The target is a DUF433 domain-containing protein from Archaea.

Target sequence: MVELNEGLFIVKTKGIVGGVARIKGSRVRVSDIAVDYDYHGLSPEEIAEQYPTISASDVHAALSYYRENPGKIREEIKERENAFKER

Starting nanobody, numbered sequentially along the chain: ELQLVESGGGLVQAGGSLTVSCAASGDTISDKSLGWSRQAPGKERELVAEITVGGRPYYADTVKGRFTISRDNAKNTLYLQMNSLKPEDTAMYYCAALDLSDGKYTGHWGQGTQVTVSG

This is the structural model for those sequences.
């Protein structure tokens, strides 16, 4: 899949982290940011401190994407968790 | 085809430390999320620790502060350092690597290594 969100900070690219939504220029998935925010209670600034390659602005973009696509991102998180446990 | 082999398990007294390792072959781990799960007899398998492609670790509350997950992509190896071990940490420990294709996660697991904490 070619980049879908031209000029946006969030992209999907075939062959990069399985084509899931990620912060442009990094391998940080929107689902990673969602876990840090909703499950671990970190602020956007605290999240940005965990990832040397992204900014607080990037984190806000990922959270906006998550807010608009909550079902898809939560399903991705659940599938990832289940995949670590035998199916 | 990715193969995972755990090693380093054994018998250790409570309060002791142990490192388990997971050697990967047949494919690289550098583009994969990796984790350790464990299963005690009669219990459900639980995720103990995960380390992402970017190197960010996550831990179950039951092991936070005592266990450290790490990866060495050059050696194609995953580690779990276990400190301050308790009898309730006794379990078979499995390493896992996640492939992600077409938006779907597929797990690969090793055969496991037994950790027994007496004491």
């Amino acid at each position: 899949m070619v980049e879908l969100n031209e000029g946006l900070f969030i992209v999907k690219t075939k062959g990069i982290v399985g084509g899931v939504a990620r912060i442009k220029g990094s391998r940080v998935r929107v689902s990673d940011i969602a876990v840090d925010y909703d499950y671990h209670g970190l602020s956007p600034e605290e999240i940005a401190e965990q990832y040397p390659t992204i900014s607080a602005s990037d984190v806000h973009a990922a959270l906006s994407y998550y807010r608009e696509n909550p079902g898809k991102i939560r399903e991705e998180i659940k599938e990832r968790e289940n995949a670590f446990k035998e199916r | 085809e990715l193969q995972l082999v755990e090693s380093g398990g054994g018998l250790v007294q409570a309060g002791g430390s142990l490192t388990v390792s997971c050697a990967a072959s047949g494919d690289t781990i550098s583009d994969k999320s990796l984790g350790w799960s464990r299963q005690a007899p009669g219990k459900e398998r639980e995720l103990v620790a995960e380390i992402t492609v970017g190197g960010r670790p996550y831990y179950a509350d039951t092991v936070k502060g005592r266990f450290t997950i790490s990866r060495d992509n050059a050696k194609n190896t995953l580690y779990l350092q276990m400190n301050s071990l308790k009898p309730e940490d006794t379990a078979m420990y499995y390493c896992a690597a996640l492939d992600l294709s077409d938006g779907k996660y597929t797990g690969h697991w090793g055969q496991g290594t037994q950790v027994t904490v007496s004491g």

All structures and outcomes here are computed predictions rather than laboratory measurements.

## Candidate 1: Thr52Gly

Problem: The binder's Thr52, in CDR2, only grazes target Arg29 and Asp32. Does Thr52Gly make a difference?

Solution: It is predicted to bind more weakly, so the starting design remains the current lead. The pose is too uncertain for contacts to explain why, though glycine may loosen the loop.

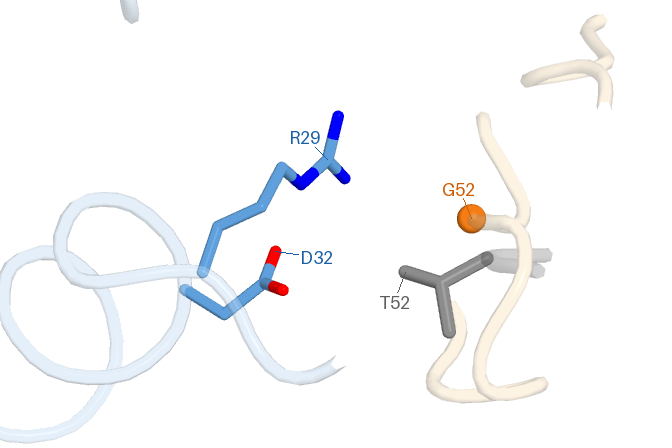
Thr52Gly near Arg29 and Asp32, with the old residue gray, the new one orange and target residues blue. Here and below, any dashes link polar atoms that lie close in one sampled model; the text follows the consensus of the predictions, so the two can differ.

## Candidate 2: Ser33Asp

Problem: In CDR1, Ser33 makes faint contact with target Arg29 and Phe84. What does Ser33Asp do?

Solution: Computed binding goes up sharply, and this becomes the current lead. Asp33 forms salt bridges with target Arg29 and Arg80 and rests against Phe84. Matching those positive charges probably outweighs losses elsewhere, including binder Glu50's bridge to Arg80.

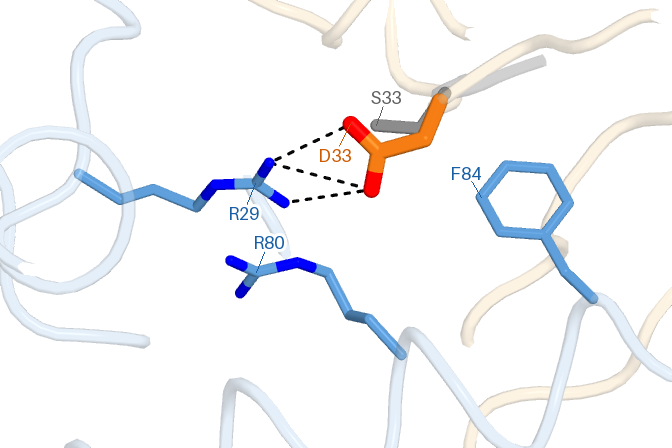
Ser33Asp with target Arg29, Arg80 and Phe84.

## Candidate 3: Tyr58Gly

Problem: CDR2's Tyr58 lies against the target's helical Val35, Asp36 and His40, hydrogen bonding to Asp36. How does Tyr58Gly fare?

Solution: It is a far poorer predicted binder than the current lead. Gly58 keeps no lasting contact with the target, suggesting that the ring's packing and the hydroxyl's bond supply much of the grip here.

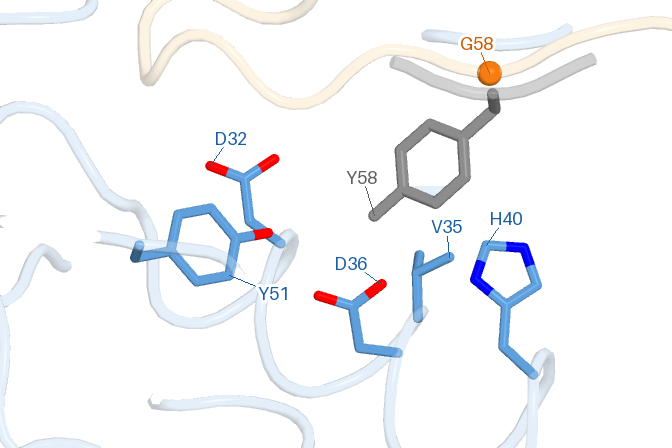
Tyr58Gly with target Val35, Asp36, His40 and Tyr51.

## Candidate 4: Gly35Asn

Problem: Gly35 in CDR1 just reaches target Phe84. What happens when Gly35Asn adds a side chain?

Solution: Computed binding goes down, and the mutation is dropped. Asn35 presses against Phe84, but binder Glu50 loses that ring and binder Trp109 loses target Glu86. A polar amide may crowd its neighbors around this hydrophobic side chain.

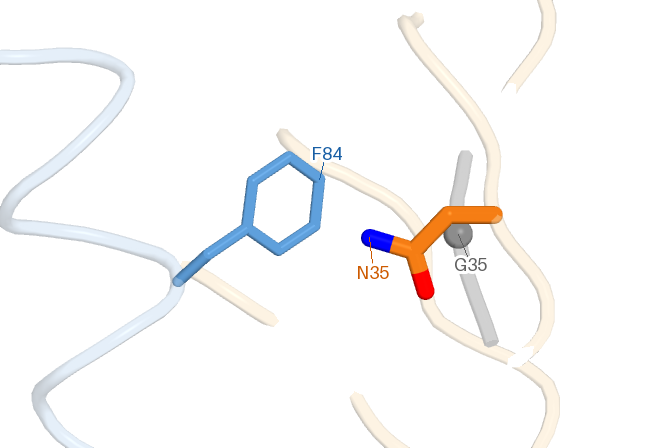
Gly35Asn beside target Phe84.

## Candidate 5: Asp33Trp

Problem: The binder's Asp33 pairs with target Arg29 and Arg80 and touches Phe84. What follows from Asp33Trp, which trades charge for aromatic surface?

Solution: This candidate is predicted to bind much more weakly, so Asp33 stays. No reliable pose emerges, but tryptophan cannot form the salt bridges and may be too bulky.

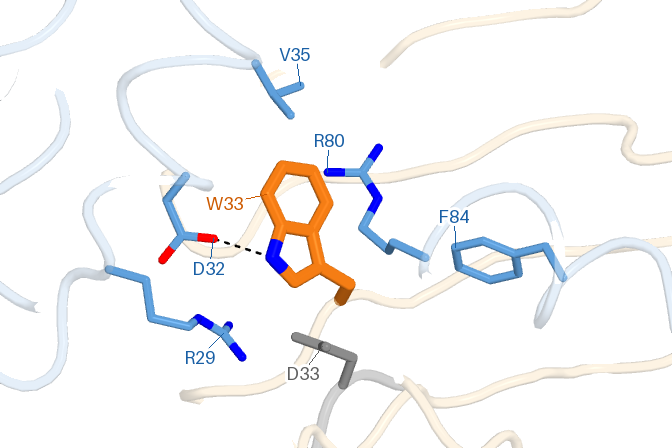
Asp33Trp with target Arg29, Asp32, Val35, Arg80 and Phe84.

## Candidate 6: Leu34Thr and Val53Leu

Problem: CDR1's Leu34 brushes target Phe84, while CDR2's Val53 sits against target Val17. How do Leu34Thr and Val53Leu fare together?

Solution: They give a better predicted binder, which becomes the current lead. Thr34 still only brushes Phe84, while the longer Leu53 reaches target Arg29 as well as Val17. In the framework, Ser37 gains a hydrogen bond to Phe84's backbone and Arg45 meets target Lys85. Binder Glu50 takes over the bridge to target Arg80 from Asp33. The added contacts may explain the gain, but neither mutation can be credited alone.

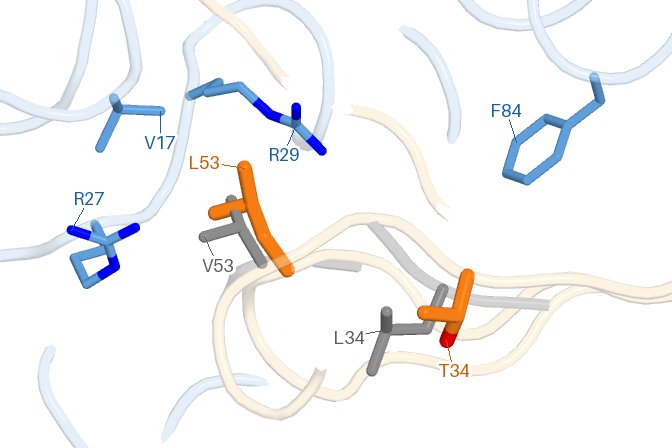
Val53Leu and Leu34Thr with target Val17, Arg27, Arg29 and Phe84.

## Candidate 7: Asp31Gln and Asp33Gln

Problem: In CDR1, Asp31 skims target Arg27, while Asp33 forms a salt bridge with target Arg29 and touches Phe84. What do Asp31Gln and Asp33Gln do?

Solution: Computed binding goes down steeply, and both aspartates stay. Gln31 hydrogen bonds to Arg27, and Gln33 does so to Arg29 while touching target Arg80 and Phe84. Neutral amides probably suit this arginine-rich patch less well than acids, although the two mutations' effects cannot be separated.

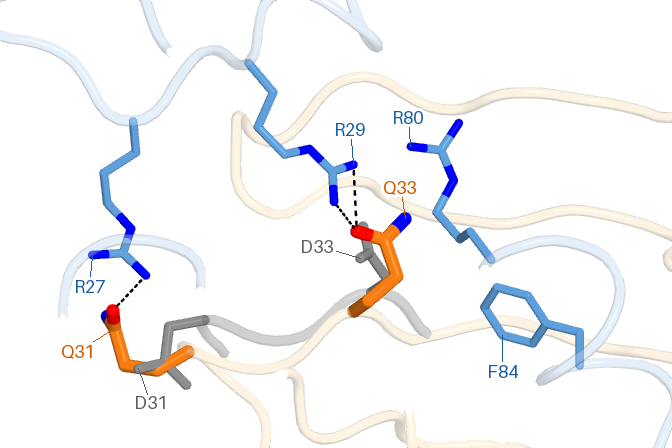
Asp33Gln and Asp31Gln with target Arg27, Arg29, Arg80 and Phe84.

## Candidate 8: Tyr58Arg and Tyr105Gly

Problem: Binder Tyr58 covers target Val35, Asp36 and His40. CDR3's Tyr105 hydrogen bonds to target Arg29 and Arg80 and lies along Glu79 and Arg80. What comes of combining Tyr58Arg with Tyr105Gly?

Solution: The result is a far poorer predicted binder and is set aside. Arg58 meets target Val35 and Tyr39 and pairs with Glu81, but approaches the positive Arg80. Gly105 has no stable contact. Both charge repulsion and the missing tyrosine interactions may contribute.

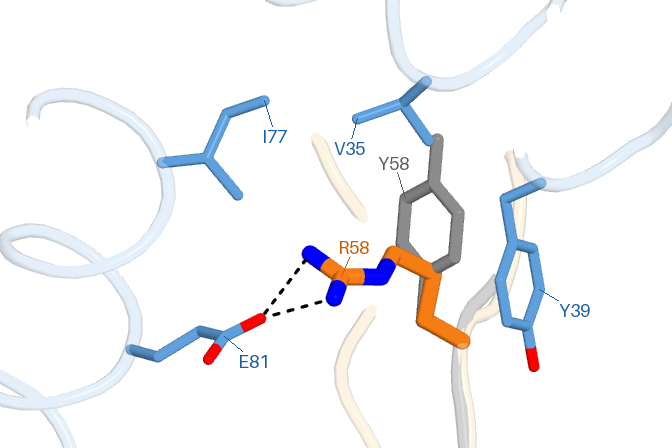
Tyr58Arg with target Val35, Tyr39, Ile77 and Glu81, the old binder overlaid on the new pose.

## Candidate 9: Tyr58Glu

Problem: Besides covering the target helix, binder Tyr58 hydrogen bonds to its Asp36. How does Tyr58Glu compare?

Solution: It is predicted to bind more weakly than the current lead. Glu58 hydrogen bonds to target His40 but puts a negative charge near Asp36. Repulsion and the loss of the ring's packing likely outweigh the new bond.

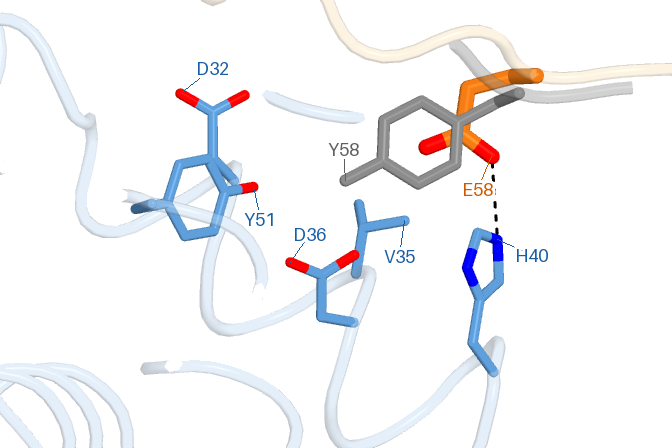
Tyr58Glu near target Val35, Asp36 and His40.

## Candidate 10: Tyr58Trp and Gly103Arg

Problem: Binder Tyr58 contacts target Val35, Asp36 and His40, and CDR3's Gly103 shares a backbone hydrogen bond with target Gly18. What happens with Tyr58Trp plus Gly103Arg?

Solution: Computed binding goes down, and neither is kept. Trp58 packs and hydrogen bonds with His40 alone. Arg103 retains the backbone bond and touches target Gly19 and Val20, but nears the positive Lys12. The cost could come from the larger ring's fit, the like charges or both.

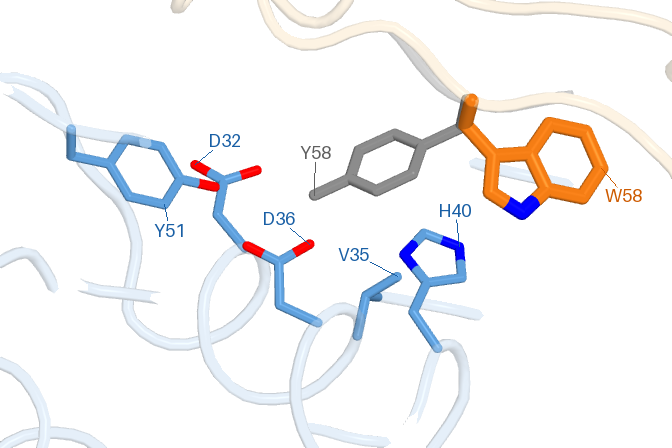
Tyr58Trp near target Val35, Asp36 and His40.

## Candidate 11: Leu100Thr

Problem: Leu100 in CDR3 rests on the target loop holding Val17, Gly18 and Val20. What is the effect of Leu100Thr?

Solution: It makes a poorer predicted binder, so leucine stays. Thr100 keeps Val17 and Gly18 but misses Val20, and binder Glu50 loses its bridge to target Arg80. The shorter, more polar side chain probably covers this hydrophobic patch less well.

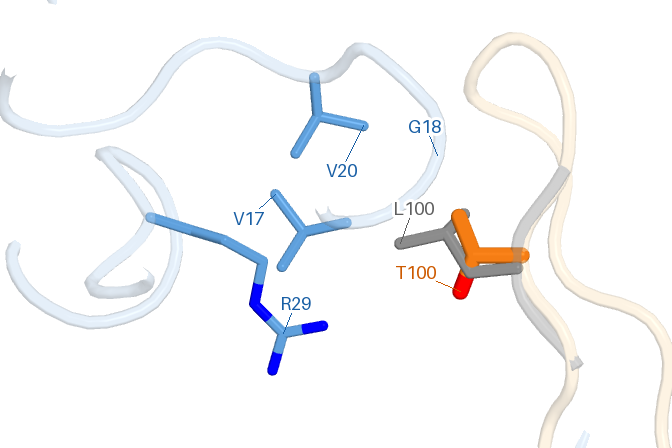
Leu100Thr with target Val17, Gly18, Val20 and Arg29.

## Candidate 12: Asp31Glu and Ser101Gln

Problem: CDR1's Asp31 lightly touches target Arg27, as CDR3's Ser101 does target Gly18. Does lengthening both, through Asp31Glu and Ser101Gln, change anything?

Solution: Computed binding is about the same, and the current lead stands. Glu31 forms a salt bridge with Arg27, while Gln101 still only skims Gly18. The bridge may merely repay the cost of ordering a longer side chain and displacing water.

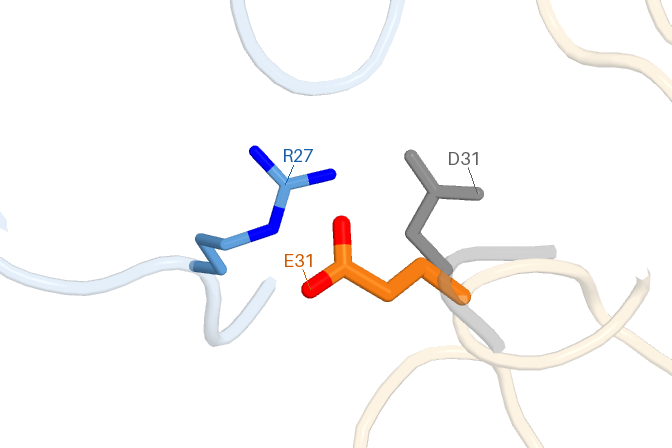
Asp31Glu beside target Arg27.

## Candidate 13: Gly54Val

Problem: Gly54 in CDR2 has no consistent contact with the target. How does Gly54Val fare?

Solution: It is predicted to bind more tightly and becomes the current lead. Val54 nestles against target Arg27, Val28 and Tyr51, all in loops. Its small hydrophobic side chain seems to fill unused space without displacing other contacts.

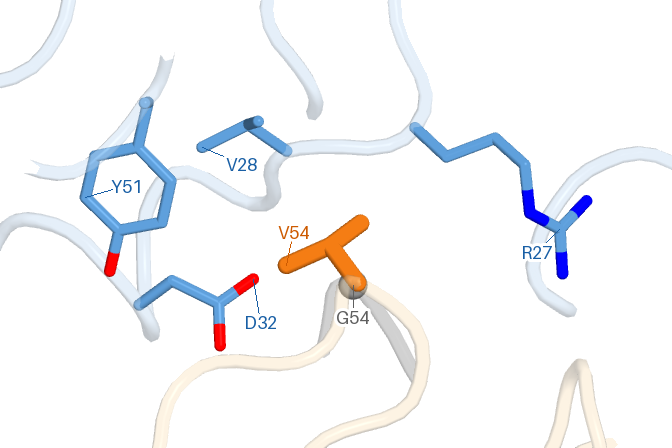
Gly54Val with target Arg27, Val28, Asp32 and Tyr51.

## Candidate 14: Glu50His

Problem: CDR2's Glu50 forms a salt bridge with target Arg80 and leans on Phe84. What does Glu50His do?

Solution: Predicted binding is essentially unchanged, and Glu50 stays. His50 keeps the Phe84 contact without the bridge, while framework Leu47 gains target Lys85. The bridge appears dispensable, or the new packing may offset its loss.

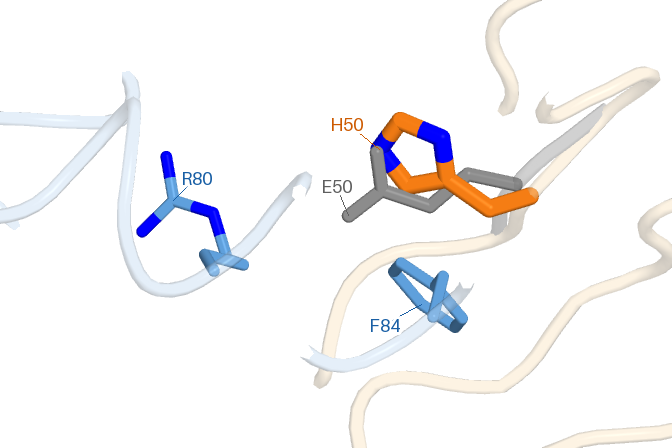
Glu50His with target Arg80 and Phe84.

## Candidate 15: Tyr58Asp and Leu98Phe

Problem: Binder Tyr58 spans target Val35, Asp36 and His40, while CDR3's Leu98 lies against the target's helical Arg80, Ala83 and Phe84. What results from Tyr58Asp with Leu98Phe?

Solution: The pair is predicted to bind far more weakly and is dropped. Asp58 makes only a hydrogen bond to His40, and Phe98 loses Arg80. Binder Asp33 also loses its packing against Phe84, and framework Trp109 its bond to that residue's backbone. Removing Tyr58 probably hurts again, though the bulkier Phe98 may share the blame.

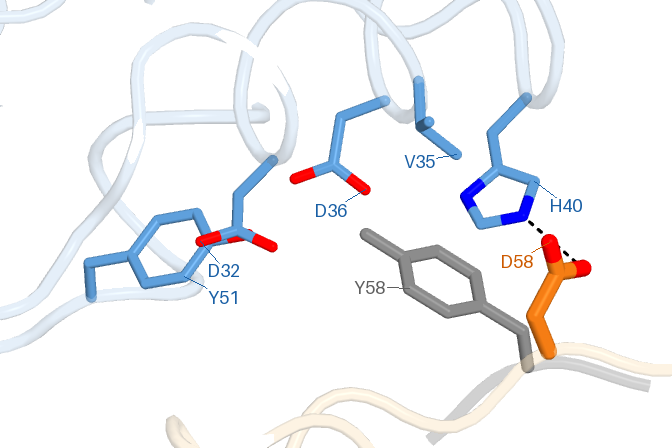
Tyr58Asp near target Val35, Asp36 and His40.

## Candidate 16: Gly103Ala

Problem: The binder's Gly103 hydrogen bonds to target Gly18, backbone to backbone. Does the methyl group added by Gly103Ala matter?

Solution: Computed binding holds about level, and Gly103 is retained. Ala103 makes the same bond, which plausibly explains the tolerance, since that bond needs no side chain.

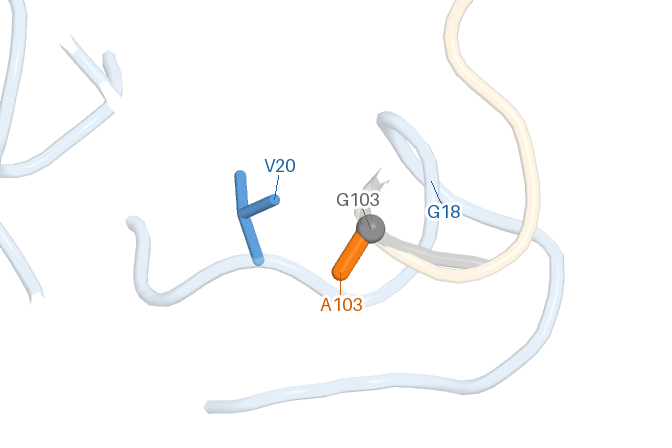
Gly103Ala with target Gly18 and Val20.

## The final design

Candidate 13 ranks best overall. It carries Ser33Asp, Leu34Thr, Val53Leu and Gly54Val, and is predicted to bind far more tightly than the start, with a confidently modelled interface.

Final sequence: ELQLVESGGGLVQAGGSLTVSCAASGDTISDKDTGWSRQAPGKERELVAEITLVGRPYYADTVKGRFTISRDNAKNTLYLQMNSLKPEDTAMYYCAALDLSDGKYTGHWGQGTQVTVSG

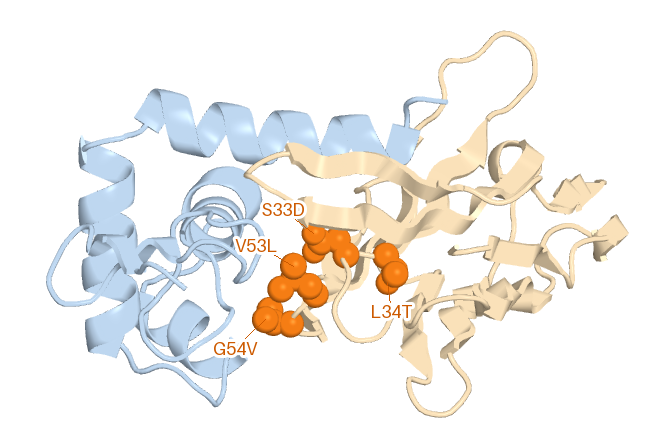
The final complex, with the target pale blue, the binder pale orange and side chains that differ from the start as orange spheres.

## What this target wants

The predictions most strongly favor aspartate at binder position 33, facing target Arg29 and Arg80, and tyrosine at 58, covering target Val35, Asp36 and His40. They also favor aliphatic side chains against the target's loops: valine at 54, leucine at 100 and possibly leucine at 53, tested only alongside Thr34.

In the final model, binder Leu47, Ala96, Leu98 and Trp109 surround target Phe84, and binder Tyr105 bonds to target Arg29 and Arg80, though none of these is tested alone. Binder positions 31, 50, 101 and 103 tolerate some change, so an extra salt bridge need not raise computed binding.

The predictions argue against replacing binder Asp33 or Tyr58, trimming Thr52 or Leu100, crowding target Phe84 from position 35, or placing a charge beside a like charge on the target.